Stepwise mutation of a minibinder against dihydroneopterin aldolase

Target, dihydroneopterin aldolase from Deinococcus: MTSRVVLEGLEFHARHGVYDTEAVLGARFVVDAELHYDFAGLPDDLARAVNYAAVYDAIRDEVTGRRHNLIEVLTDRIARRLLCDQPTLERVVVRVHKPFAPLPGVFRDVYAELELRQDTARA

Starting binder: GIKISDNLEIDIKVRRLKDGSFEITVIAKYLVKGKWQKAPAEQHVYKEEDVEKVIERRVEQFTSSVEYLVKNQ

Folding the sequences together gives this model.
């Protein structure tokens, strides 16, 4: 079994999506990232832990950077970047939420979720 | 239109269709960089029971988006 650190509810403004209002006004996006690595028994030493401040910066850069039509693509890019930047991670679970997606219905949330393992990302 | 804030006014057109559903057209007018601008119209058809909640959600999203644009203009 492995342990995890979770960055939950990271809010950003961005223009992802295919609707004209999204391109013009943008919308709120929310990101969750589960960082899975074995930290049971680690010494109290920052050099040995995953740097979650660097994780936050990477997520912010991906979300506020290039516009994507599909949140699935953004989710995949974030997951791959985190594994690339943080080789200590065994796997990540990334969720990109689009709660104000302009769909023709009533719903609480819309999100894409991807689990990616370090060995899979390198293959 | 309905004034939401100093920087946002929302026009909502509601048309009842023959089958009892509602066609809702939402147009945001917003003030950024000293000029009033008009976002593209959003038009969808909803069941009567969903109309109130949809309007609330679209107003919330447009308000949030315009506040961000004003702060970062």
């Amino acid at each position: 079994m492995t342990s995890r650190v979770v960055l939950e509810g990271l809010e950003f403004h961005a223009r992802h999506g295919v609707y004209d209002t999204e391109a013009v006004l943008g919308a709120r996006f929310v990101v969750d990232a589960e960082l899975h690595y074995d930290f049971a028994g680690l010494p109290d030493d920052l050099a040995r832990a995953v740097n979650y401040a660097a994780v936050y910066d990477a997520i912010r850069d991906e979300v506020t950077g290039r516009r994507h039509n599909l949140i699935e693509v953004l989710t995949d890019r974030i997951a791959r970047r985190l594994l690339c930047d943080q080789p200590t991670l065994e796997r990540v679970v990334v969720r990109v939420h689009k709660p104000f997606a302009p769909l023709p219905g009533v719903f609480r949330d819309v999100y894409a979720e991807l689990e990616l393992r370090q060995d899979t990302a390198r293959a | 239109g309905i004034k939401i804030s100093d920087n946002l006014e929302i026009d909502i057109k509601v048309r009842r269709l023959k089958d009892g559903s509602f066609e809702i057209t939402v147009i945001a007018k917003y003030l950024v960089k000293g000029k009033w601008q008009k976002a593209p119209a959003e038009q969808h058809v909803y069941k009567e029971e969903d109309v109130e909640k949809v309007i609330e959600r679209r107003v919330e999203q447009f308000t949030s988006s315009v506040e961000y644009l004003v702060k970062n203009q």

All structures and effects on binding described here come from computation, not from experiment.

Step 1. Gln61→Glu/Ser65→Glu alters the helix of the starting binder, which is the initial reference. Both original residues hydrogen-bond to the backbone of target Gly26, while Gln61 also lies against target Phe100 and Ser65 against target Leu25. The variant is predicted to lose much of its affinity. No reliable bound arrangement emerges, possibly because carboxylates cannot donate hydrogen bonds and are costly to bury beside nonpolar groups.

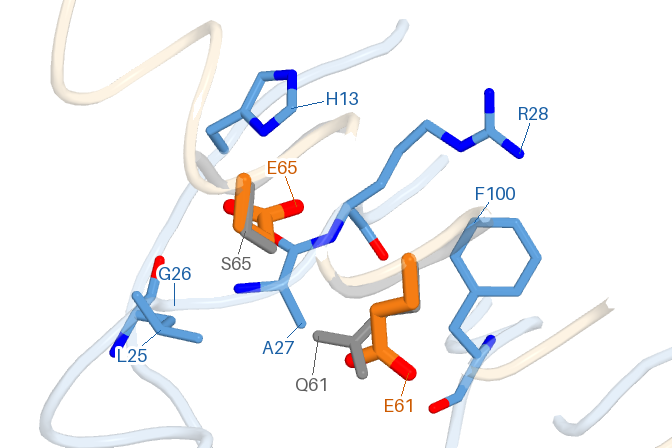
Gln61→Glu/Ser65→Glu near target Leu25, Gly26 and Phe100, with old side chains in gray, new ones in orange and target residues in blue. These views use one predicted model apiece and draw its polar contacts as dashes; only those that persist from model to model count as bonds in the text.

Step 2. Ala39→Val/Arg58→Lys replaces a strand residue touching target Leu25 and a helix residue that contacts target Pro102 and hydrogen-bonds to the Phe100 backbone. In the model, the variant binds far more strongly and becomes the reference. Val39 covers target Thr21, Val24 and Leu25, whereas Lys58 only grazes Pro102. Nearby contacts rearrange: binder Pro40 leaves target Asp20 and Val24, and binder Glu42 loses its hydrogen bond to Thr21. Instead, binder Ala41 meets Thr21, and binder Gln43 meets Pro102 and hydrogen-bonds to the target Leu103 backbone. Better nonpolar packing by valine is plausible, but neither mutation is tested alone.

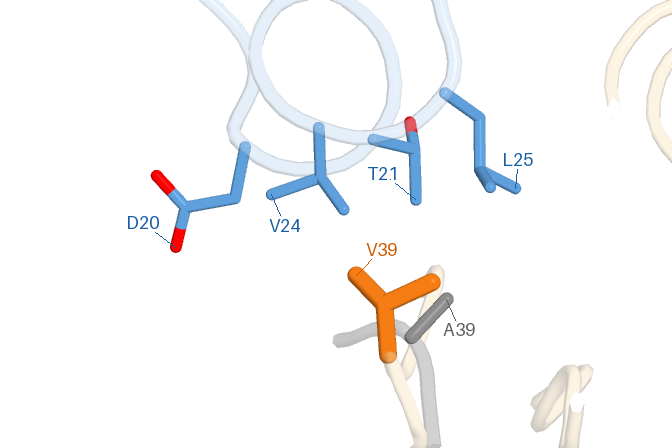
Ala39→Val near target Thr21, Val24 and Leu25.

Step 3. Gln43→Leu/Ser65→Gln changes the binder residues that hydrogen-bond to the target backbone at Leu103 and Gly26, respectively. The computed effect is a sharp reduction in binding. The complex cannot be modelled with confidence. Leucine has no side-chain hydrogen-bonding group, and glutamine may be too long for the space serine occupies.

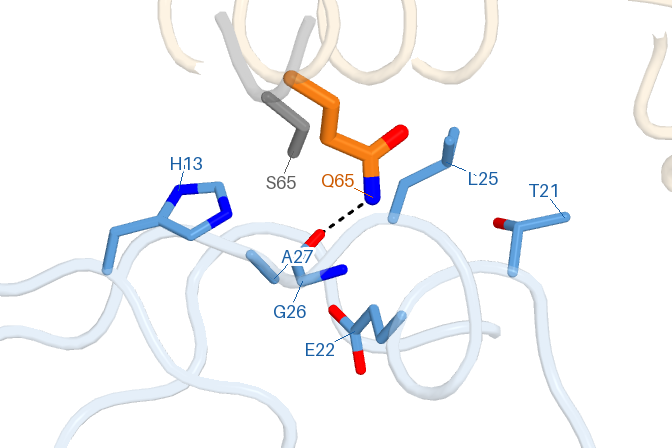
Ser65→Gln near target Leu25, Gly26 and Ala27.

Step 4. Ala41→Val enlarges a strand residue resting on target Thr21. With this mutation, the binder is predicted to hold the target much less tightly. Val41 makes no stable contact, binder Gln43 loses target Pro102 and Leu103, and binder Tyr46 loses a backbone hydrogen bond to target Pro104. Binder Pro40 and Glu42 resume their starting contacts, suggesting that extra bulk prevents the strand from sitting as it does in the reference.

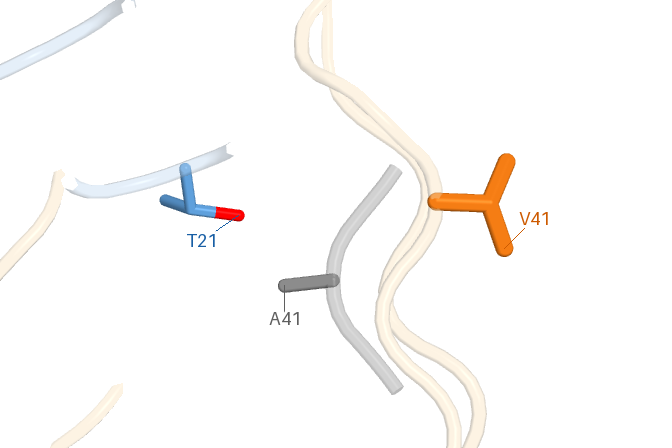
Ala41→Val beside target Thr21.

Step 5. Val39→Ser/Gln61→Phe replaces the valine covering target Thr21, Val24 and Leu25 and the glutamine lying on target Phe100. Of the reference and the variant, the reference is by far the better predicted binder. Phe61 keeps Phe100 and adds target Ala27, but Ser39 only brushes Leu25, and binder Ala41 and Gln43 lose their contacts. A small polar residue probably covers the patch poorly, although the phenylalanine may share responsibility.

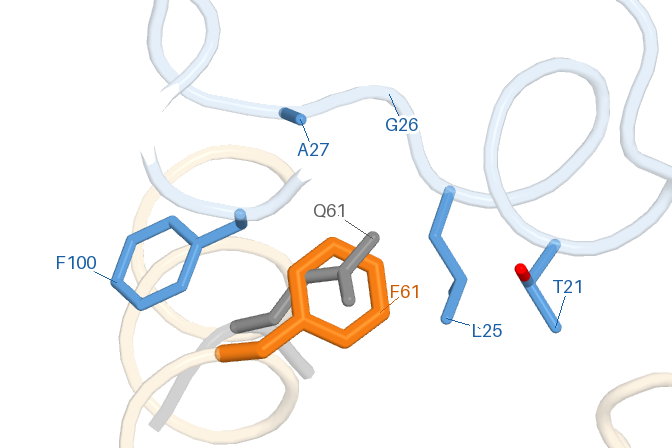
Gln61→Phe near target Ala27 and Phe100.

Step 6. Gln43→Tyr/Glu60→Tyr substitutes residues that contact target Pro102 and Leu103, and target Phe100, respectively. The variant is expected to lose affinity. Tyr43 reaches target Tyr19 and Pro102 but lacks the hydrogen bond to Leu103, and Tyr60 stays on Phe100. Binder Lys58 gains a hydrogen bond to the Phe100 backbone, while binder Ala41 leaves target Thr21. The added aromatic surface apparently fails to offset the losses.

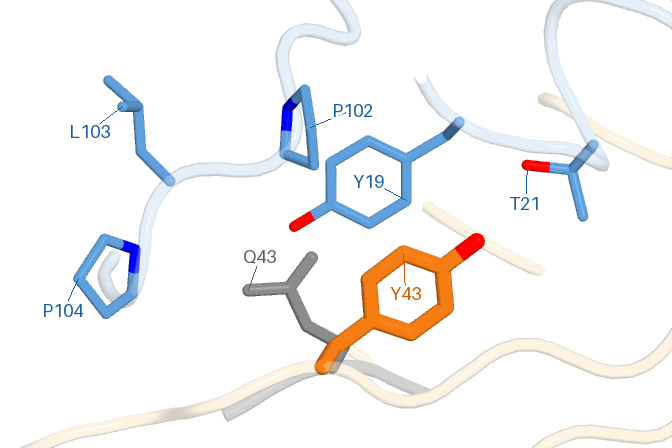
Gln43→Tyr near target Tyr19, Pro102 and Leu103.

Step 7. Gln43→Phe/Asp50→Ile changes two residues facing one target loop, the first at Pro102 and Leu103 and the second at Gly105 and Val106. The modelled variant binds much less strongly than the reference. Phe43 shifts to target Pro104, Ile50 keeps only Val106, and binder Tyr46 loses its packing and hydrogen bond with Pro104. This loop may need polar partners for its backbone despite its nonpolar side chains.

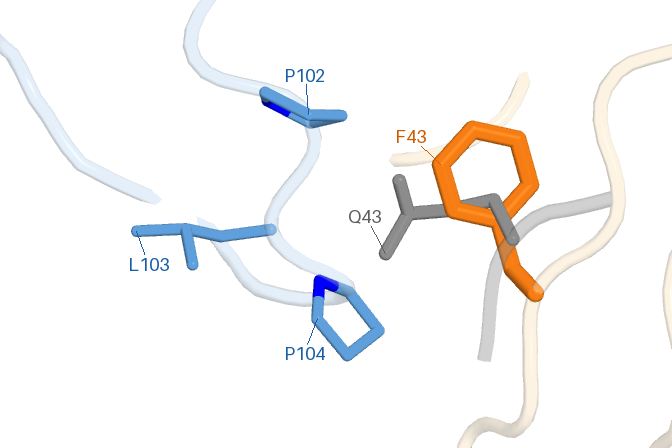
Gln43→Phe near target Pro102, Leu103 and Pro104.

Step 8. Gln61→Met/Leu69→Thr alters helix residues that lie against target Phe100 and Leu25, respectively. The pair greatly reduces predicted binding. Met61 retains Phe100, but Thr69 scarcely reaches Leu25, which binder Val66 now contacts. Binder Ala41 and Gln43 again disengage. Shortening the leucine may weaken the nonpolar packing, though its effect cannot be separated from that of the methionine.

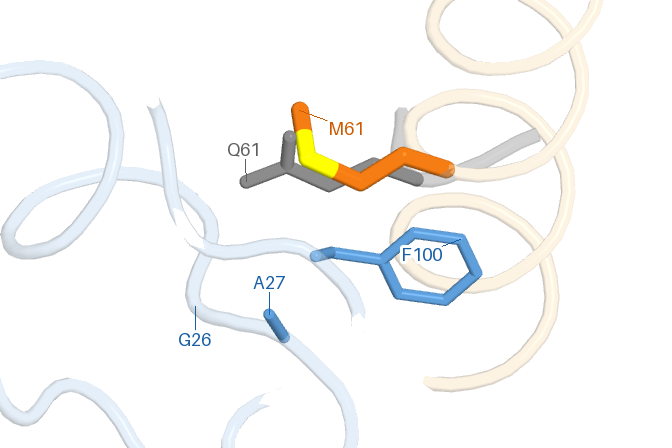
Gln61→Met near target Gly26, Ala27 and Phe100.

Step 9. Ser65→Val replaces the serine that touches target Leu25 and hydrogen-bonds to the Gly26 backbone. With valine, the binder appears in the model to bind less tightly. Val65 contacts target His13 and Leu25 but cannot form the hydrogen bond, and binder Leu69 loses Leu25. As with glutamate and glutamine here, the result is consistent with a site that suits a small hydroxyl-bearing side chain.

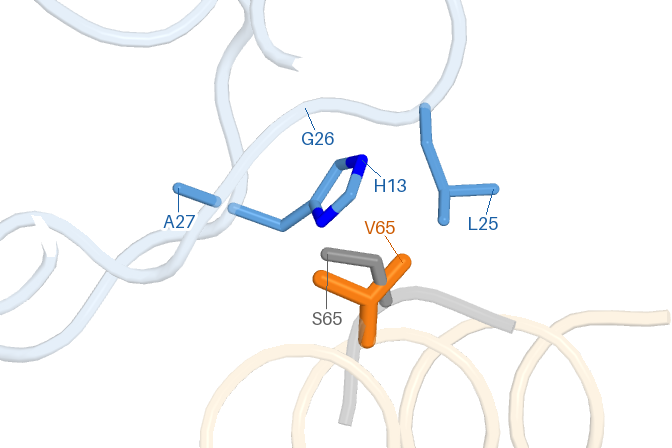
Ser65→Val near target His13, Leu25 and Gly26.

Step 10. Val39→Lys/Ala41→Tyr changes two strand residues that meet target Thr21, with Val39 also covering target Val24 and Leu25. Between the two designs, the calculation strongly favors the reference. Tyr41 contacts Thr21 and Leu25, while Lys39 keeps only a marginal contact with Val24. Both the loss of compact nonpolar packing at 39 and added bulk at 41 could contribute, in line with steps 4 and 5.

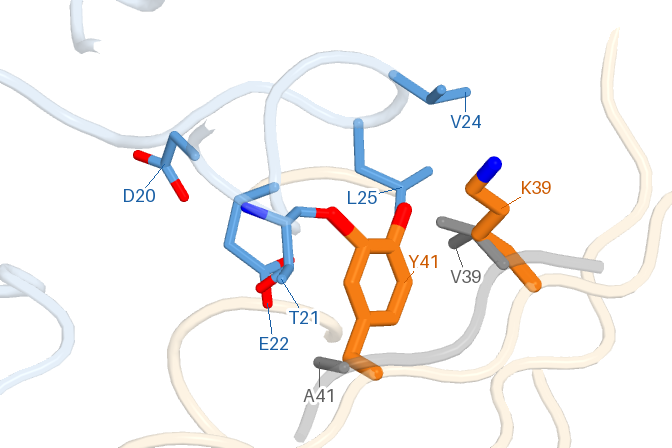
Val39→Lys/Ala41→Tyr near target Thr21, Val24 and Leu25.

Step 11. Ser64→Glu lengthens a helix residue that has no stable target contact. The variant is predicted to gain affinity and becomes the reference. Glu64 lies against target Arg28 and forms a salt bridge with it, while binder Arg57 loses a hydrogen bond to the target Phe107 backbone. The charge pair is the likely source of the gain, since glutamate reaches a positive partner that serine leaves unused.

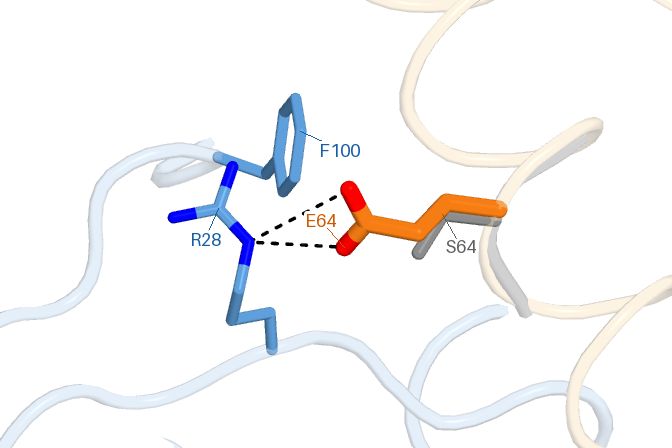
Ser64→Glu near target Arg28 and Phe100.

Step 12. Phe62→Ile changes a helix residue that rests on target Thr21 and Leu25. The modelled variant binds about as strongly as the reference and is not retained. Ile62 keeps both contacts, and binder Arg57 and Val66 pick up target Phe107 and Leu25, respectively. The position seems to accept nonpolar bulk with or without a ring.

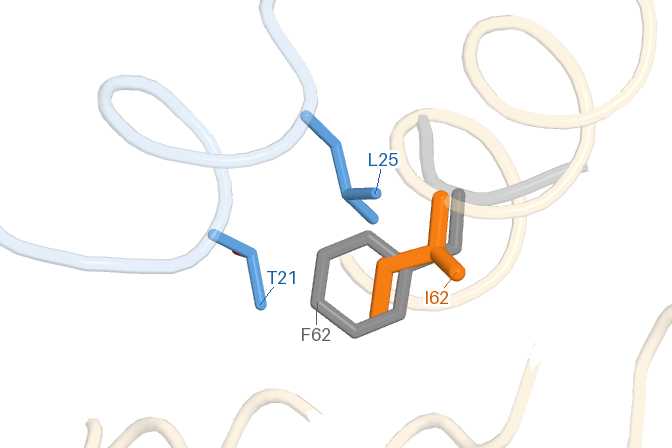
Phe62→Ile near target Thr21 and Leu25.

Step 13. Val14→Ile/Glu67→Asp alters a strand residue and a helix residue, neither in steady contact with the target. The computed result is a large drop in binding. The new side chains also make no steady contact, yet binder Val39, Ala41 and Gln43 lose target Val24, Thr21 and Pro102, respectively. Direct contacts do not explain this; an effect on the binder's own fold is possible.

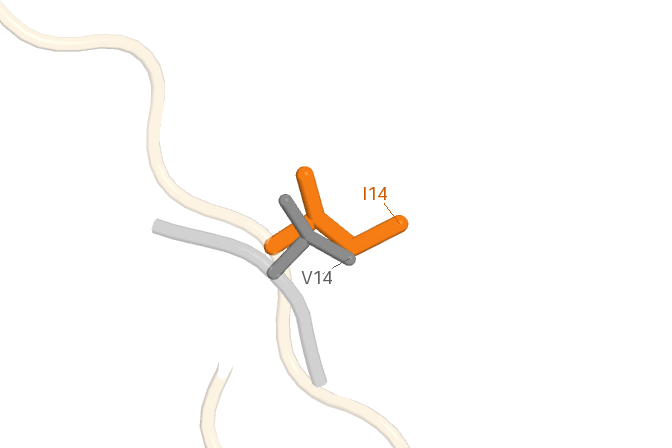
Val14→Ile, with no target residue close enough to be shown.

Step 14. His44→Phe replaces a strand residue that only skims target Leu103 and Pro104. With phenylalanine, the binder is predicted to bind about as tightly, and the reference is kept. Phe44 touches the same residues just as lightly, which probably leaves the type of ring with little influence.

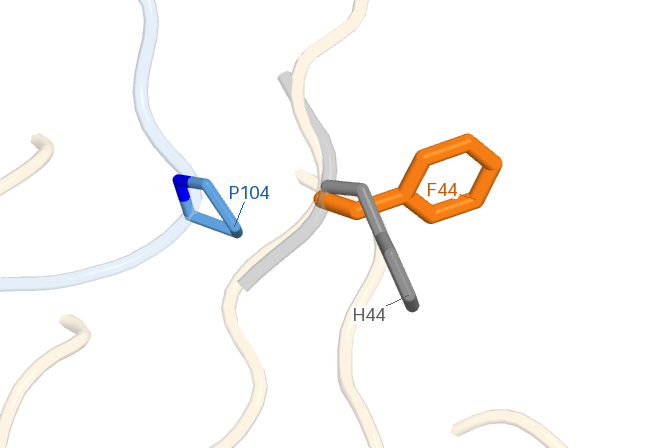
His44→Phe beside target Pro104.

Step 15. Arg15→Val/His44→Phe combines the same ring exchange with a change at a strand position lacking steady target contact. Neither design is clearly the better predicted binder, so the reference stands. Val15 stays out of the interface and Phe44 remains marginal, which may explain the tolerance. Binder Gln61 gains a contact with target Ala27, without evident benefit.

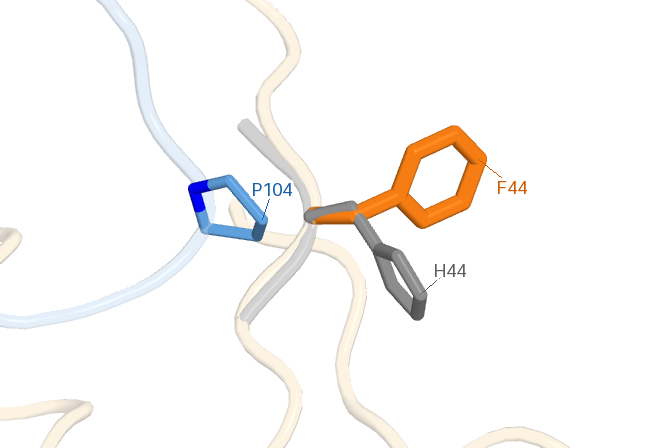
His44→Phe, as part of the double mutation, beside target Pro104.

Step 16. Arg15→Val/Val32→Leu changes two strand residues with no lasting target contact. The variant is expected to keep roughly the affinity of the reference and is not carried forward. Neither new residue engages the target, and binder Gln61 again adds target Ala27. Both positions appear to accommodate these substitutions.

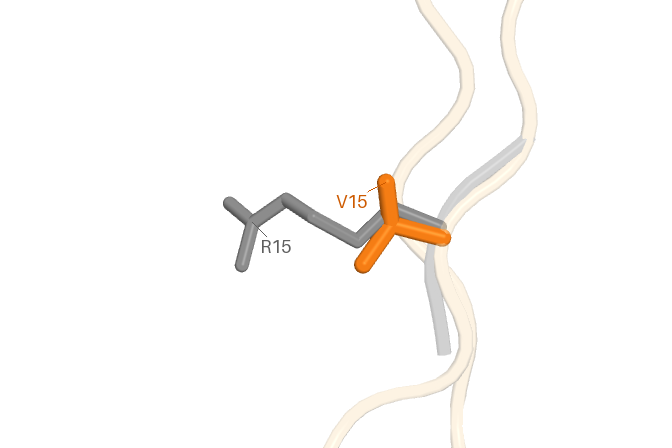
Arg15→Val, with no target residue near enough to be drawn.

Step 17. Tyr68→His replaces the helix residue lying against target His13. In the model, the variant binds far less strongly than the reference. His68 still contacts His13, but the distant strand slips: binder Val39, Ala41 and Gln43 lose contacts, while Pro40 and Glu42 recover their starting ones. The larger tyrosine ring may help orient the binder, although the local contacts do not account for so large an effect.

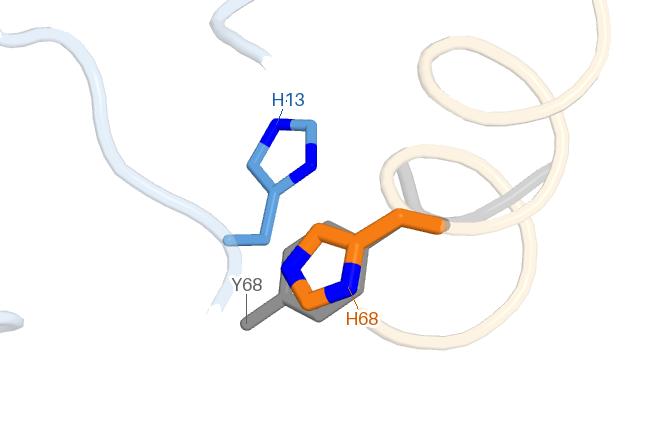
Tyr68→His beside target His13.

Step 18. His44→Phe/Val45→Ile changes adjacent strand residues that both graze target Pro104, with His44 also skimming Leu103. The pair sharply lowers predicted binding. Phe44 has no steady contact, Ile45 remains marginal, and the strand shifts as in step 17. Because His44→Phe alone is neutral, the isoleucine or its combination with phenylalanine is the likely cause.

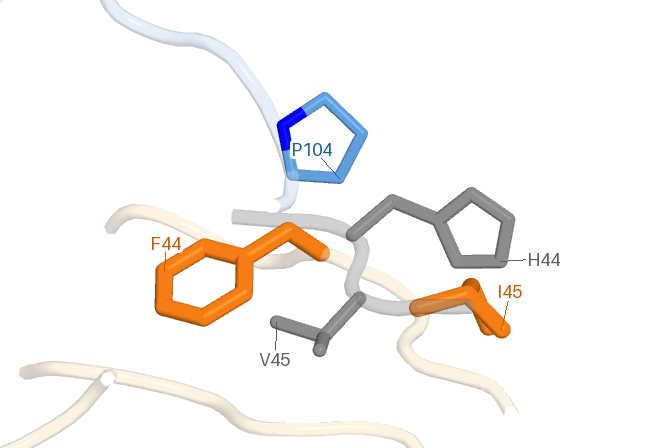
His44→Phe/Val45→Ile beside target Pro104.

Step 19. Lys53→Arg/Leu69→Pro alters helix residues that contact target Val106 and Leu25, respectively. With both mutations, the binder is computed to bind much less tightly. No trustworthy complex is obtained. Proline removes the leucine side chain and tends to disrupt helices, making it the likelier cause, though neither mutation is isolated.

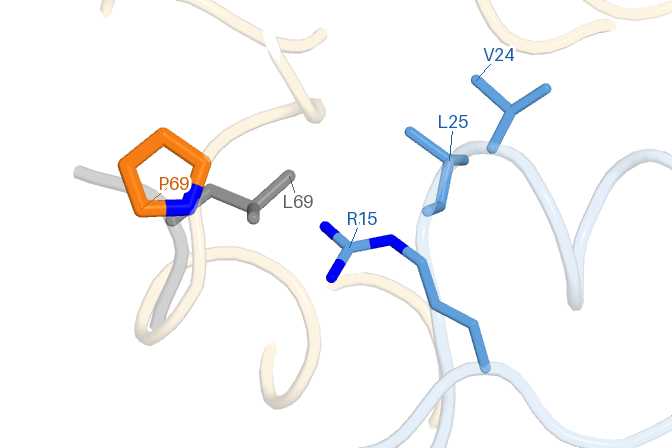
Leu69→Pro near target Arg15, Val24 and Leu25.

The best design is the reference from step 11, carrying Ala39→Val/Arg58→Lys/Ser64→Glu. Its interface is modelled with confidence, and it is predicted to bind far more strongly than the starting binder.

Final binder: GIKISDNLEIDIKVRRLKDGSFEITVIAKYLVKGKWQKVPAEQHVYKEEDVEKVIERKVEQFTESVEYLVKNQ

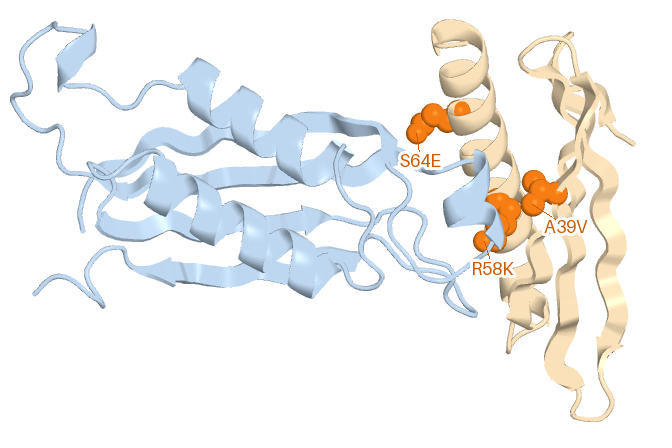
The final complex, with the target in pale blue, the binder in pale orange and side chains that differ from the start as orange spheres.

The predictions favor nonpolar coverage of target Thr21, Val24 and Leu25. The binder supplies it with a compact valine at 39 and a small alanine at 41, supported by Tyr30, Leu69 and either phenylalanine or isoleucine at 62. Along the helix, they favor serine at 65 for the backbone of target Gly26, glutamate at 64 for target Arg28, and tyrosine over histidine at 68 against target His13.

At the target loop from Phe100 to Val106, the favored design combines packing with hydrogen bonds to the backbone, made by binder Gln43 to Leu103 and binder Tyr46 to Pro104. Binder Arg57, Glu60 and Gln61 surround Phe100, while Asp50, Lys53 and Val54 cover Gly105 and Val106. Every variant replacing Gln43, Gln61, Val39 or Leu69 fares worse, although each also carries a second mutation.

The predictions argue against extra bulk at binder positions 41 and 65, polar residues at 39, proline at 69, and trading backbone hydrogen bonds for larger hydrophobic groups. Even conservative mutations with little or no target contact warrant caution, because large predicted losses repeatedly coincide with binder Ala41 and Gln43 leaving the target and Pro40 returning to its starting contacts.